Side-chain requirements for a nanobody against a RelE/ParE family toxin

A surface that mixes exposed hydrocarbon with charged groups poses a double problem: a binder must cover the nonpolar patches while supplying partners for any polar atoms it removes from water. The site considered here, on a Mesorhizobium type II toxin-antitoxin system toxin of the RelE/ParE family, presents this mixture across helices and strands. All structures and binding effects described are computed rather than measured, and may be mistaken.

Target sequence: MRRLIFAAQAETDLEAITEHIAKDNPFRAVTFLQELRSACFELRAMPERYSLIPRYQSSGIRRRVHDNYLIFFHVGTDTVEILHVLHGAMDYEQILFPGA

Starting nanobody (VHH) sequence: EVQLVESGGGLVQPGRSLTLSCAASGFTVSRSIMGWYRQAPGKQRELVALIRREKTGYADSVKGRFTISRDNAKNSIYLQMNSLRPEDTALYYCAKIPYTVREVDSDDFGYWGQGTQVTVSS

Folding the sequences together gives this model.
């Protein structure tokens, strides 16, 4: 299996999501964080079954849906790097590809 | 070094009470998300209760029966378990639950103690 890596911005994303939910439901915030982490760990197996971003296929960035969030990641030789975890309603293309 | 030491487990009859304790070192519990997990034989570990700042949360199966608390002076957390049932039988773990994970080699979630056994039977 490939090694899973979280980029610094992905860690910031997970913290922000957790803090947002924890304002009203601390228990759900922790269980949802666990769900997101588990979805990321699953990417160590067969990560290329998830689609590239249609307008940015040359970037090599793939996405996985979990609930209302998108997990953006890159598949390396021996690694899967989690780049961002963003709400599907965000302008995530601007975040991922600024100035493009 | 983060260390978590659970105590207070035992064998009790249904309907009785126990208080679990967790002494923490290497970090400050009041600045952390702290929780209790349990694992029955052959089952997955499940979150039972947590405390973050001034807020607490509980699994539906224990709401109204279990209470988590924190003593900042002793750097400790507690789980008061009332009205115990046979299905509460499990190994109970104290945990420090991070918002983020910097070293990830599994889906293990946080830092754990060795656990304390709670057995509820006639």
């Amino acid at each position: 299996m490939r090694r899973l890596i979280f980029a610094a911005q992905a860690e910031t994303d997970l913290e922000a999501i957790t803090e947002h939910i924890a304002k009203d439901n601390p228990f759900r915030a922790v269980t949802f964080l666990q769900e997101l982490r588990s979805a990321c760990f699953e990417l160590r197996a067969m990560p290329e079954r998830y689609s590239l971003i249609p307008r940015y296929q040359s970037s090599g960035i793939r996405r996985r849906v979990h609930d209302n969030y998108l997990i953006f990641f890159h598949v390396g030789t021996d690694t899967v790097e989690i780049l961002h975890v963003l709400h599907g309603a965000m302008d995530y293309e601007q975040i991922l590809f600024p100035g493009a | 070094e983060v260390q978590l030491v659970e105590s207070g487990g035992g064998l009790v009859q249904p309907g009785r009470s126990l208080t679990l304790s967790c002494a923490a070192s290497g970090f400050t519990v009041s600045r952390s998300i702290m929780g209790w997990y349990r694992q029955a034989p052959g089952k997955q570990r499940e979150l039972v209760a947590l405390i973050r700042r001034e807020k607490t949360g509980y699994a539906d199966s224990v709401k109204g029966r279990f209470t988590i608390s924190r003593d900042n002076a002793k750097n400790s957390i507690y789980l008061q378990m009332n009205s115990l049932r046979p299905e509460d039988t499990a190994l109970y773990y104290c945990a420090k639950i991070p918002y983020t994970v910097r070293e990830v080699d599994s889906d293990d979630f946080g830092y754990w103690g060795q656990g304390t056994q709670v057995t509820v039977s006639s």

Numbering is sequential along each chain, with no antibody scheme. Initially, the binder's CDR2 and framework Leu47 cover the region of target Pro26, Phe27 and Val30, while CDR3 spans helical residues from target Glu11 to Phe41. Each candidate is a mutant of the reference, the best binder design so far, and is compared with it.

1. After Leu50His and Ile97Leu, the predicted affinity is much lower. Binder Leu50 in CDR2 and Ile97 in CDR3 both touch target Val30 in the reference, but the candidate cannot be placed reliably, so its contacts offer no explanation. Neither mutation is kept.

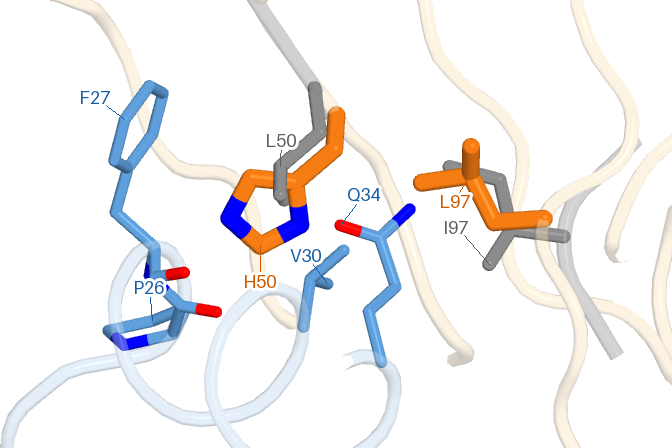
Leu50His and Ile97Leu, with old side chains in gray, new ones in orange, and target Pro26, Phe27, Val30 and Gln34 in blue. Only one of the repeated predictions is pictured each time, with dashes for its possible hydrogen bonds; the text goes by what most predictions agree on, which may be fewer bonds.

2. When Pro98Glu and Phe109Ile are introduced into CDR3, predicted binding improves. Binder Glu98 loses proline's backbone hydrogen bond to target Arg37 and only grazes target Leu33. Binder Ile109 still lies against target Gln34 and Arg37, with less bulk than the ring. This comparison cannot apportion the gain, and both mutations enter the reference.

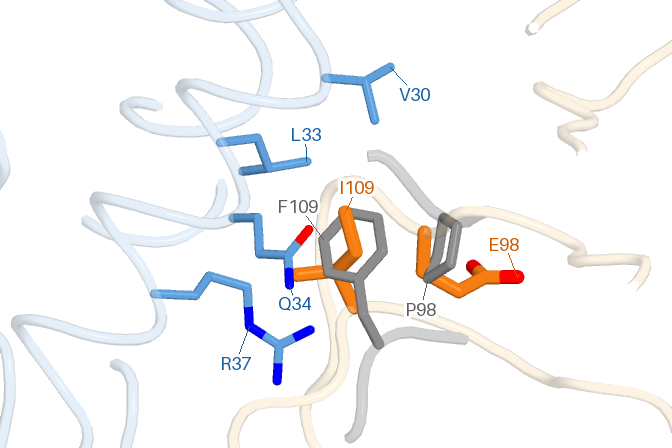
Phe109Ile and Pro98Glu with target Val30, Leu33, Gln34 and Arg37.

3. The Leu50Asn, Arg52Lys candidate is predicted to bind more strongly than the reference. In CDR2, Asn50 trades some nonpolar contact for hydrogen bonds to the backbone of target Pro26 and Phe27, while binder Lys52 preserves the salt bridge to target Glu19. Satisfying the target backbone may outweigh the contacts lost elsewhere. Both mutations are carried forward.

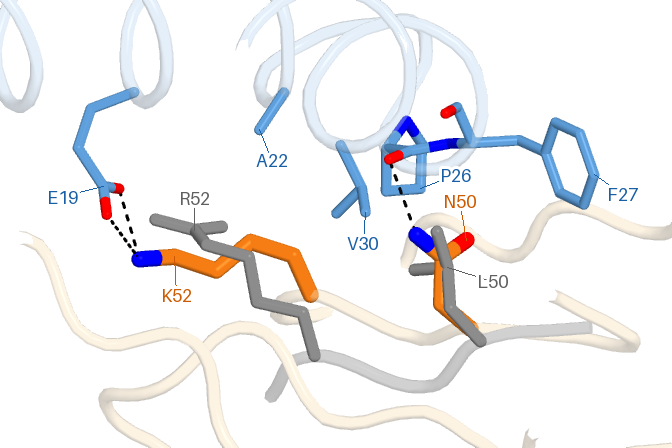
Leu50Asn and Arg52Lys with target Glu19, Ala22, Pro26, Phe27 and Val30.

4. After the reversion Ile109Phe, the computed affinity is much lower. In this comparison both side chains meet target Leu33, Gln34 and Arg37, so the contacts do not explain the loss. The smaller, branched isoleucine may fit the helix better, and it stays.

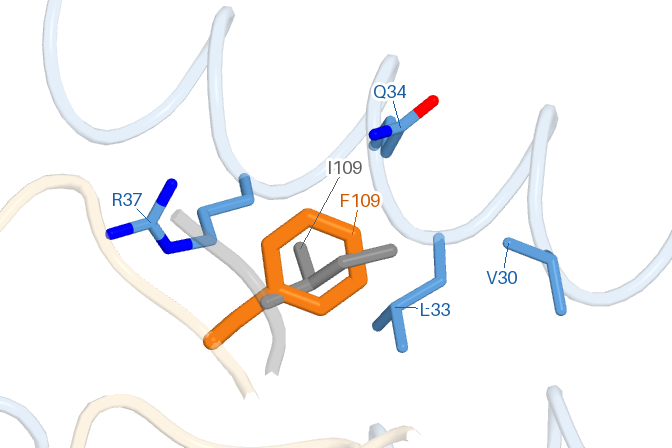
Ile109Phe with target Val30, Leu33, Gln34 and Arg37.

5. When the reversion Glu98Pro is introduced, modelled binding improves. Glutamate only brushes target Arg37, whereas proline restores the backbone hydrogen bond to it, perhaps by restraining CDR3. Proline is retained, and the result suggests that Phe109Ile supplies the gain in candidate 2.

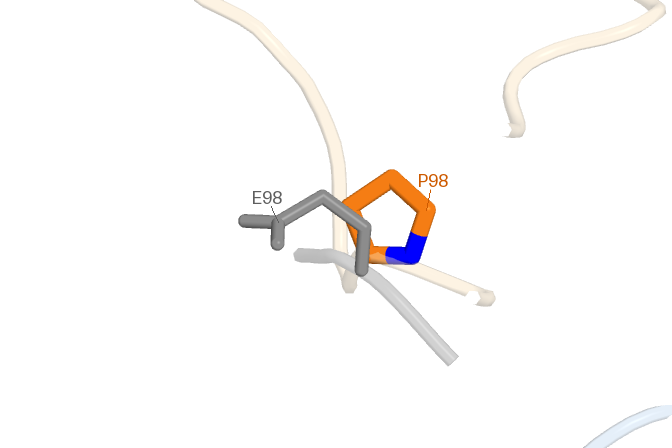
Glu98Pro, with no target residue near enough to be drawn.

6. The Asn50Leu candidate is expected to bind far less strongly than the reference. Leucine touches target Phe27 and Val30, but its side chain cannot hydrogen-bond to the backbone of target Pro26, and the binder shifts position. This isolated change supports a polar role for binder Asn50, which remains.

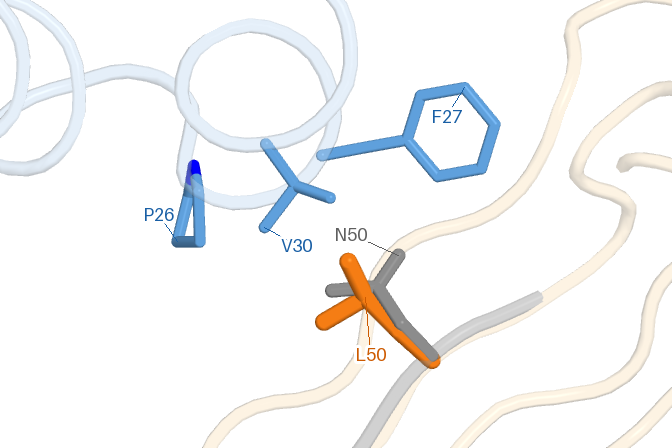
Asn50Leu with target Pro26, Phe27 and Val30, the old binder superimposed on the new pose.

7. After Gly57Asp in CDR2, the predicted affinity falls sharply. Binder Gly57 lies at the edge of target Pro26 and Phe27, and the candidate has no dependable bound arrangement. A carboxylate may be too bulky or too costly to desolvate there, so glycine stays.

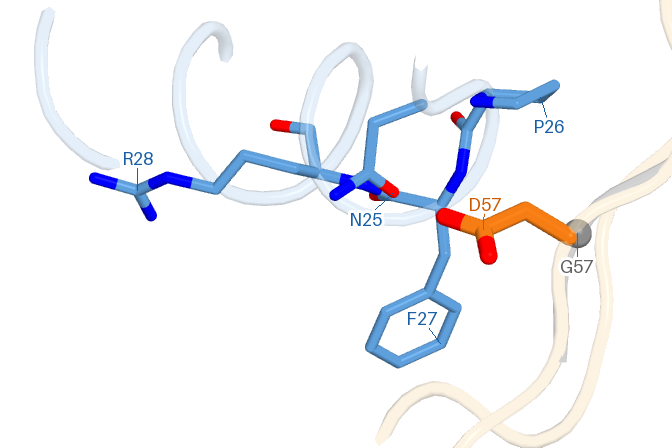
Gly57Asp superimposed on the earlier pose, with target Asn25, Pro26, Phe27 and Arg28.

8. When Tyr99Asn is introduced into CDR3, predicted binding is greatly weakened. Tyrosine rests against target Leu14, Glu15 and Thr18 and hydrogen-bonds to target Glu19, whereas asparagine scarcely reaches target Glu15. The amide appears too short to replace either ring or hydroxyl, and is rejected.

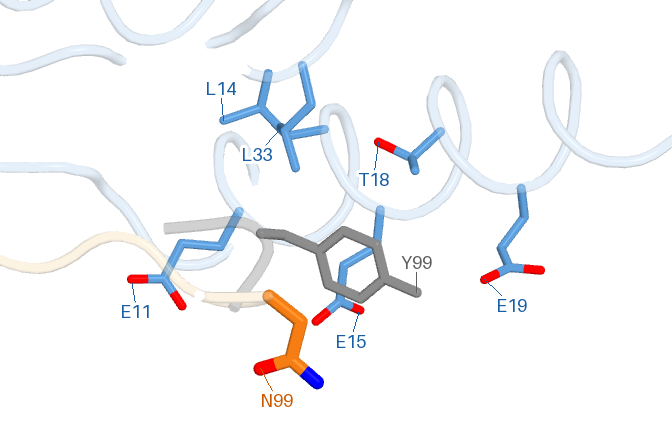
Tyr99Asn with target Glu11, Leu14, Glu15, Thr18, Glu19 and Leu33.

9. The Ile33Lys, Ala59Glu candidate is modelled as binding far less strongly than the reference. Binder Ile33 in CDR1 lightly contacts target Thr18 and Val30, and Ala59 in CDR2 sits against target Phe27. Charges may suit these largely nonpolar surroundings poorly, although no reliable pose shows this. Both mutations are discarded.

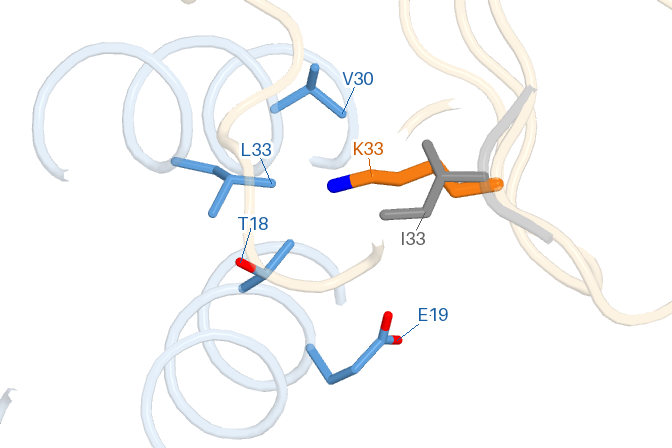
Ile33Lys superimposed on the earlier pose, with target Thr18, Glu19, Val30 and Leu33.

10. After Asn50Gly and Tyr99Ala, the computed affinity is much lower. The truncations remove the hydrogen bonds to target Pro26 and Glu19, and binder Ala99 keeps no consistent contact. Both losses plausibly contribute, and the reference stands.

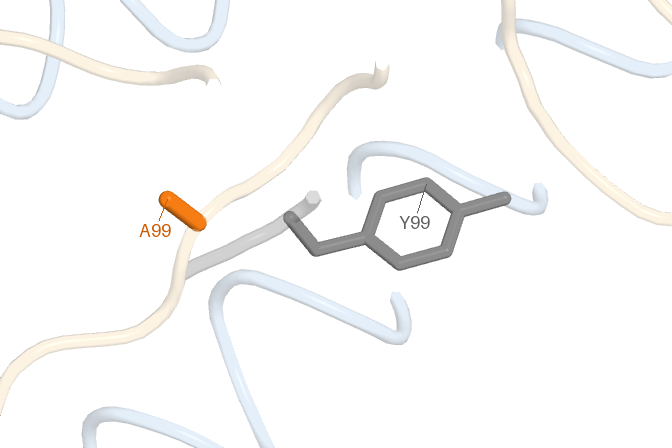
Tyr99Ala, the old binder superimposed on the new pose, with no target residue near enough to be drawn.

11. When Asp107Asn and Ile109Phe are introduced into CDR3, modelled binding is greatly weakened. Binder residue 107 loses contact with target Phe41, and residue 109 still touches target Arg37 but loses its backbone hydrogen bond. Since Ile109Phe is unfavorable alone, the effect of Asp107Asn is unresolved. Neither is kept.

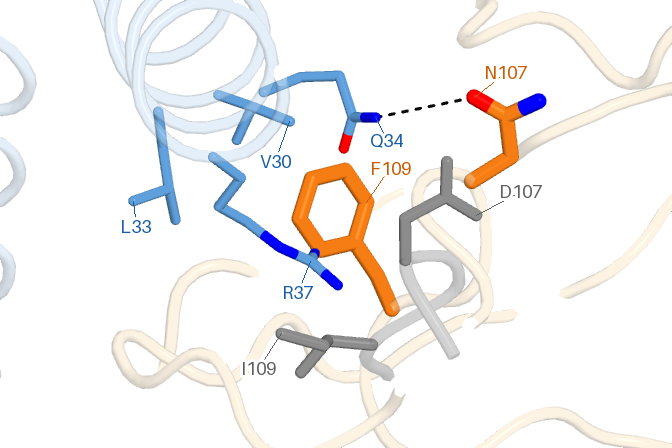
Ile109Phe and Asp107Asn with target Val30, Leu33, Gln34 and Arg37, the old binder superimposed on the new pose.

12. The Asn50Leu, Ile109Phe candidate is predicted to bind far less strongly than the reference. Both restored side chains make broad contact, but the binder shifts and the hydrogen bonds from these positions to target Pro26 and Arg37 disappear. Nonpolar coverage apparently fails to compensate, and the pair is rejected.

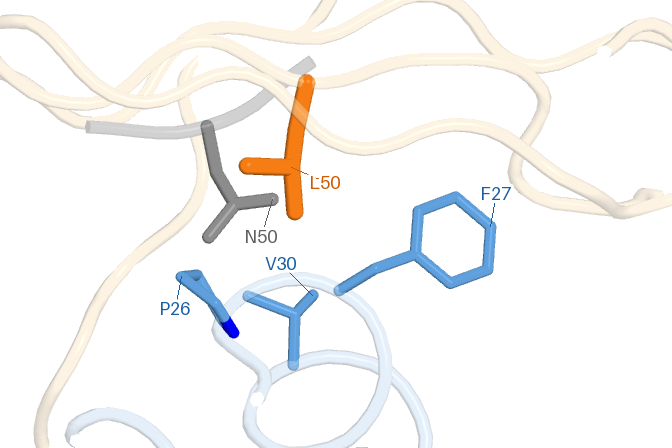
Asn50Leu with target Pro26, Phe27 and Val30.

13. After Gly57Val and Tyr58Phe in CDR2, the expected affinity is much lower. Both original residues only skim target Phe27, and the candidate's placement is uncertain. Taken with Gly57Asp, this suggests that binder position 57 needs glycine's small size or backbone freedom, though Tyr58Phe may contribute. Neither is adopted.

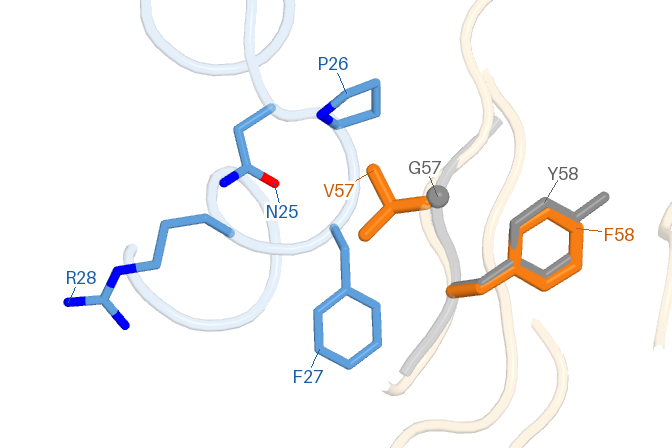
Gly57Val and Tyr58Phe superimposed on the earlier pose, with target Asn25, Pro26, Phe27 and Arg28.

14. When Val104Tyr and Ser106Leu are introduced into CDR3, predicted binding is greatly weakened. Binder Val104 pairs its backbone with target strand residue Leu4 and nestles among target Leu4, Phe6 and Phe41. Tyrosine instead meets target Leu33, Gln34 and Arg37, while binder Leu106 makes fuller contact with target Phe41. The added bulk may pull the loop off the strand, and both mutations are dropped.

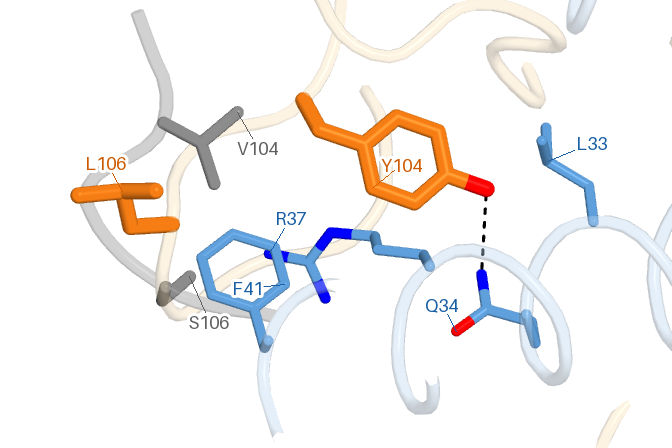
Val104Tyr and Ser106Leu with target Leu33, Gln34, Arg37 and Phe41, the old binder superimposed on the new pose.

15. The Tyr99Phe candidate is computed to bind less strongly than the reference. The ring still meets target Leu14, Glu15 and Thr18, but the hydrogen bond to target Glu19 is gone. The loss is milder than with asparagine, suggesting that ring and hydroxyl each contribute. Tyrosine stays.

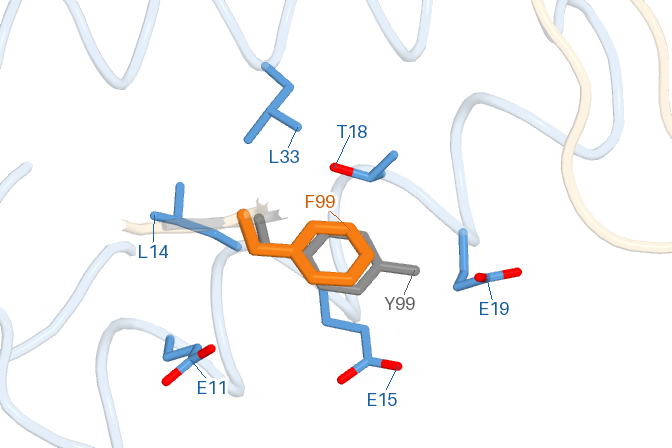
Tyr99Phe with target Glu11, Leu14, Glu15, Thr18, Glu19 and Leu33.

16. After Ile97Leu alone, the predicted affinity is much lower. Either isomer touches target Val30, but binder Thr100 loses contact with target Leu14, and binder Arg102 loses its backbone pairing with target Phe6. Isoleucine's β-branch may therefore help orient the rest of CDR3, and it is retained.

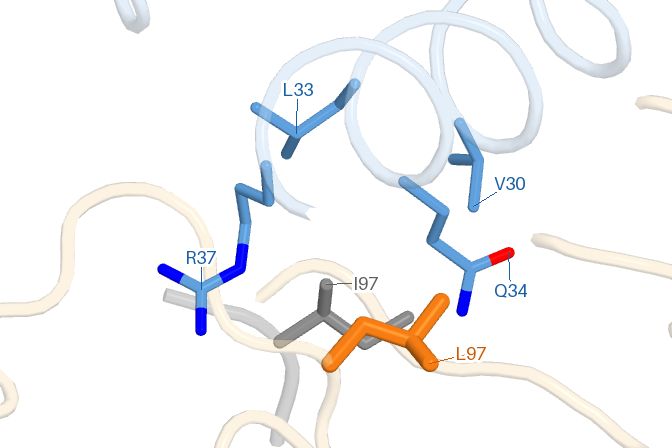
Ile97Leu with target Val30, Leu33, Gln34 and Arg37.

17. When Gly57Asp and Ile109Phe are introduced together, modelled binding is greatly weakened. No trustworthy pose shows what becomes of the contacts near target Phe27 and Arg37, but the outcome agrees with each mutation's separate effect. Neither is kept.

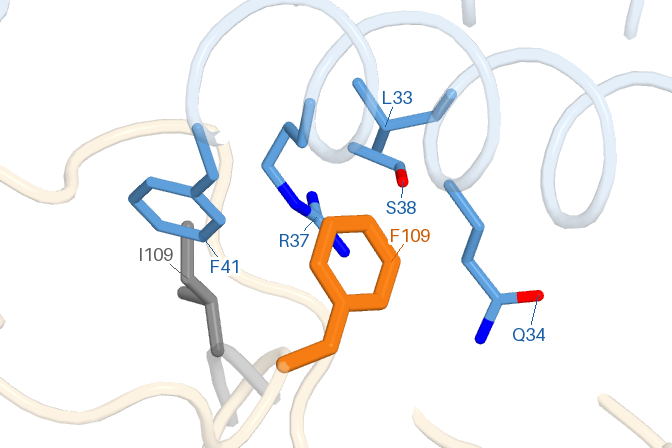
Ile109Phe with target Leu33, Gln34, Arg37, Ser38 and Phe41.

The best design overall is candidate 5, which carries Leu50Asn, Arg52Lys and Phe109Ile. Its interface is modelled with confidence, and it is predicted to bind much more strongly than the starting nanobody.

Final sequence: EVQLVESGGGLVQPGRSLTLSCAASGFTVSRSIMGWYRQAPGKQRELVANIKREKTGYADSVKGRFTISRDNAKNSIYLQMNSLRPEDTALYYCAKIPYTVREVDSDDIGYWGQGTQVTVSS

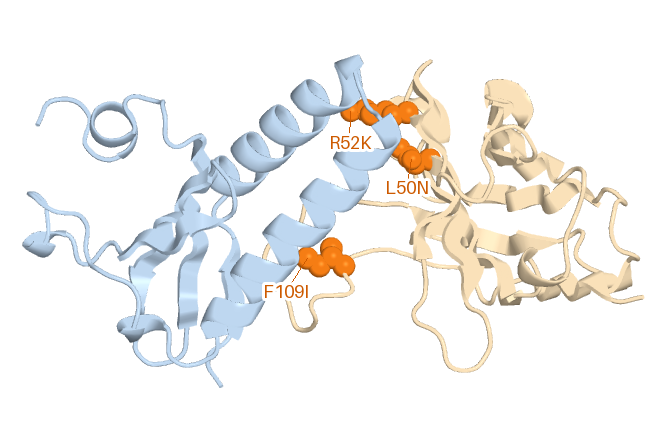
The final complex, with the target in pale blue, the binder in pale orange and side chains that differ from the start as orange spheres.

In the binder's CDR2, the predictions favor a small hydrogen-bonding amide, Asn50, against the backbone of target Pro26, with nonpolar binder Leu47 and Ala59 covering target Phe27. A cation at binder position 52 pairs with target Glu19, although no comparison isolates lysine against arginine.

In CDR3, they favor β-branched Ile97 at target Val30, Pro98 and Ile109 with backbone hydrogen bonds to target Arg37, and Tyr99 with its ring on the helix and its hydroxyl at target Glu19. Binder Arg102 and compact Val104 pair with the target strand, accompanied by salt bridges, untested by mutation, from binder Arg102 to target Glu81 and binder Glu103 to target Arg3.

The predictions argue against Leu50, Asp57, Leu97, Glu98 and Phe109 in the binder, and against removing the ring or hydroxyl of Tyr99. On the weaker evidence of paired mutations, they also disfavor charges at binder positions 33 and 59 and added bulk at 57, 104 and 106.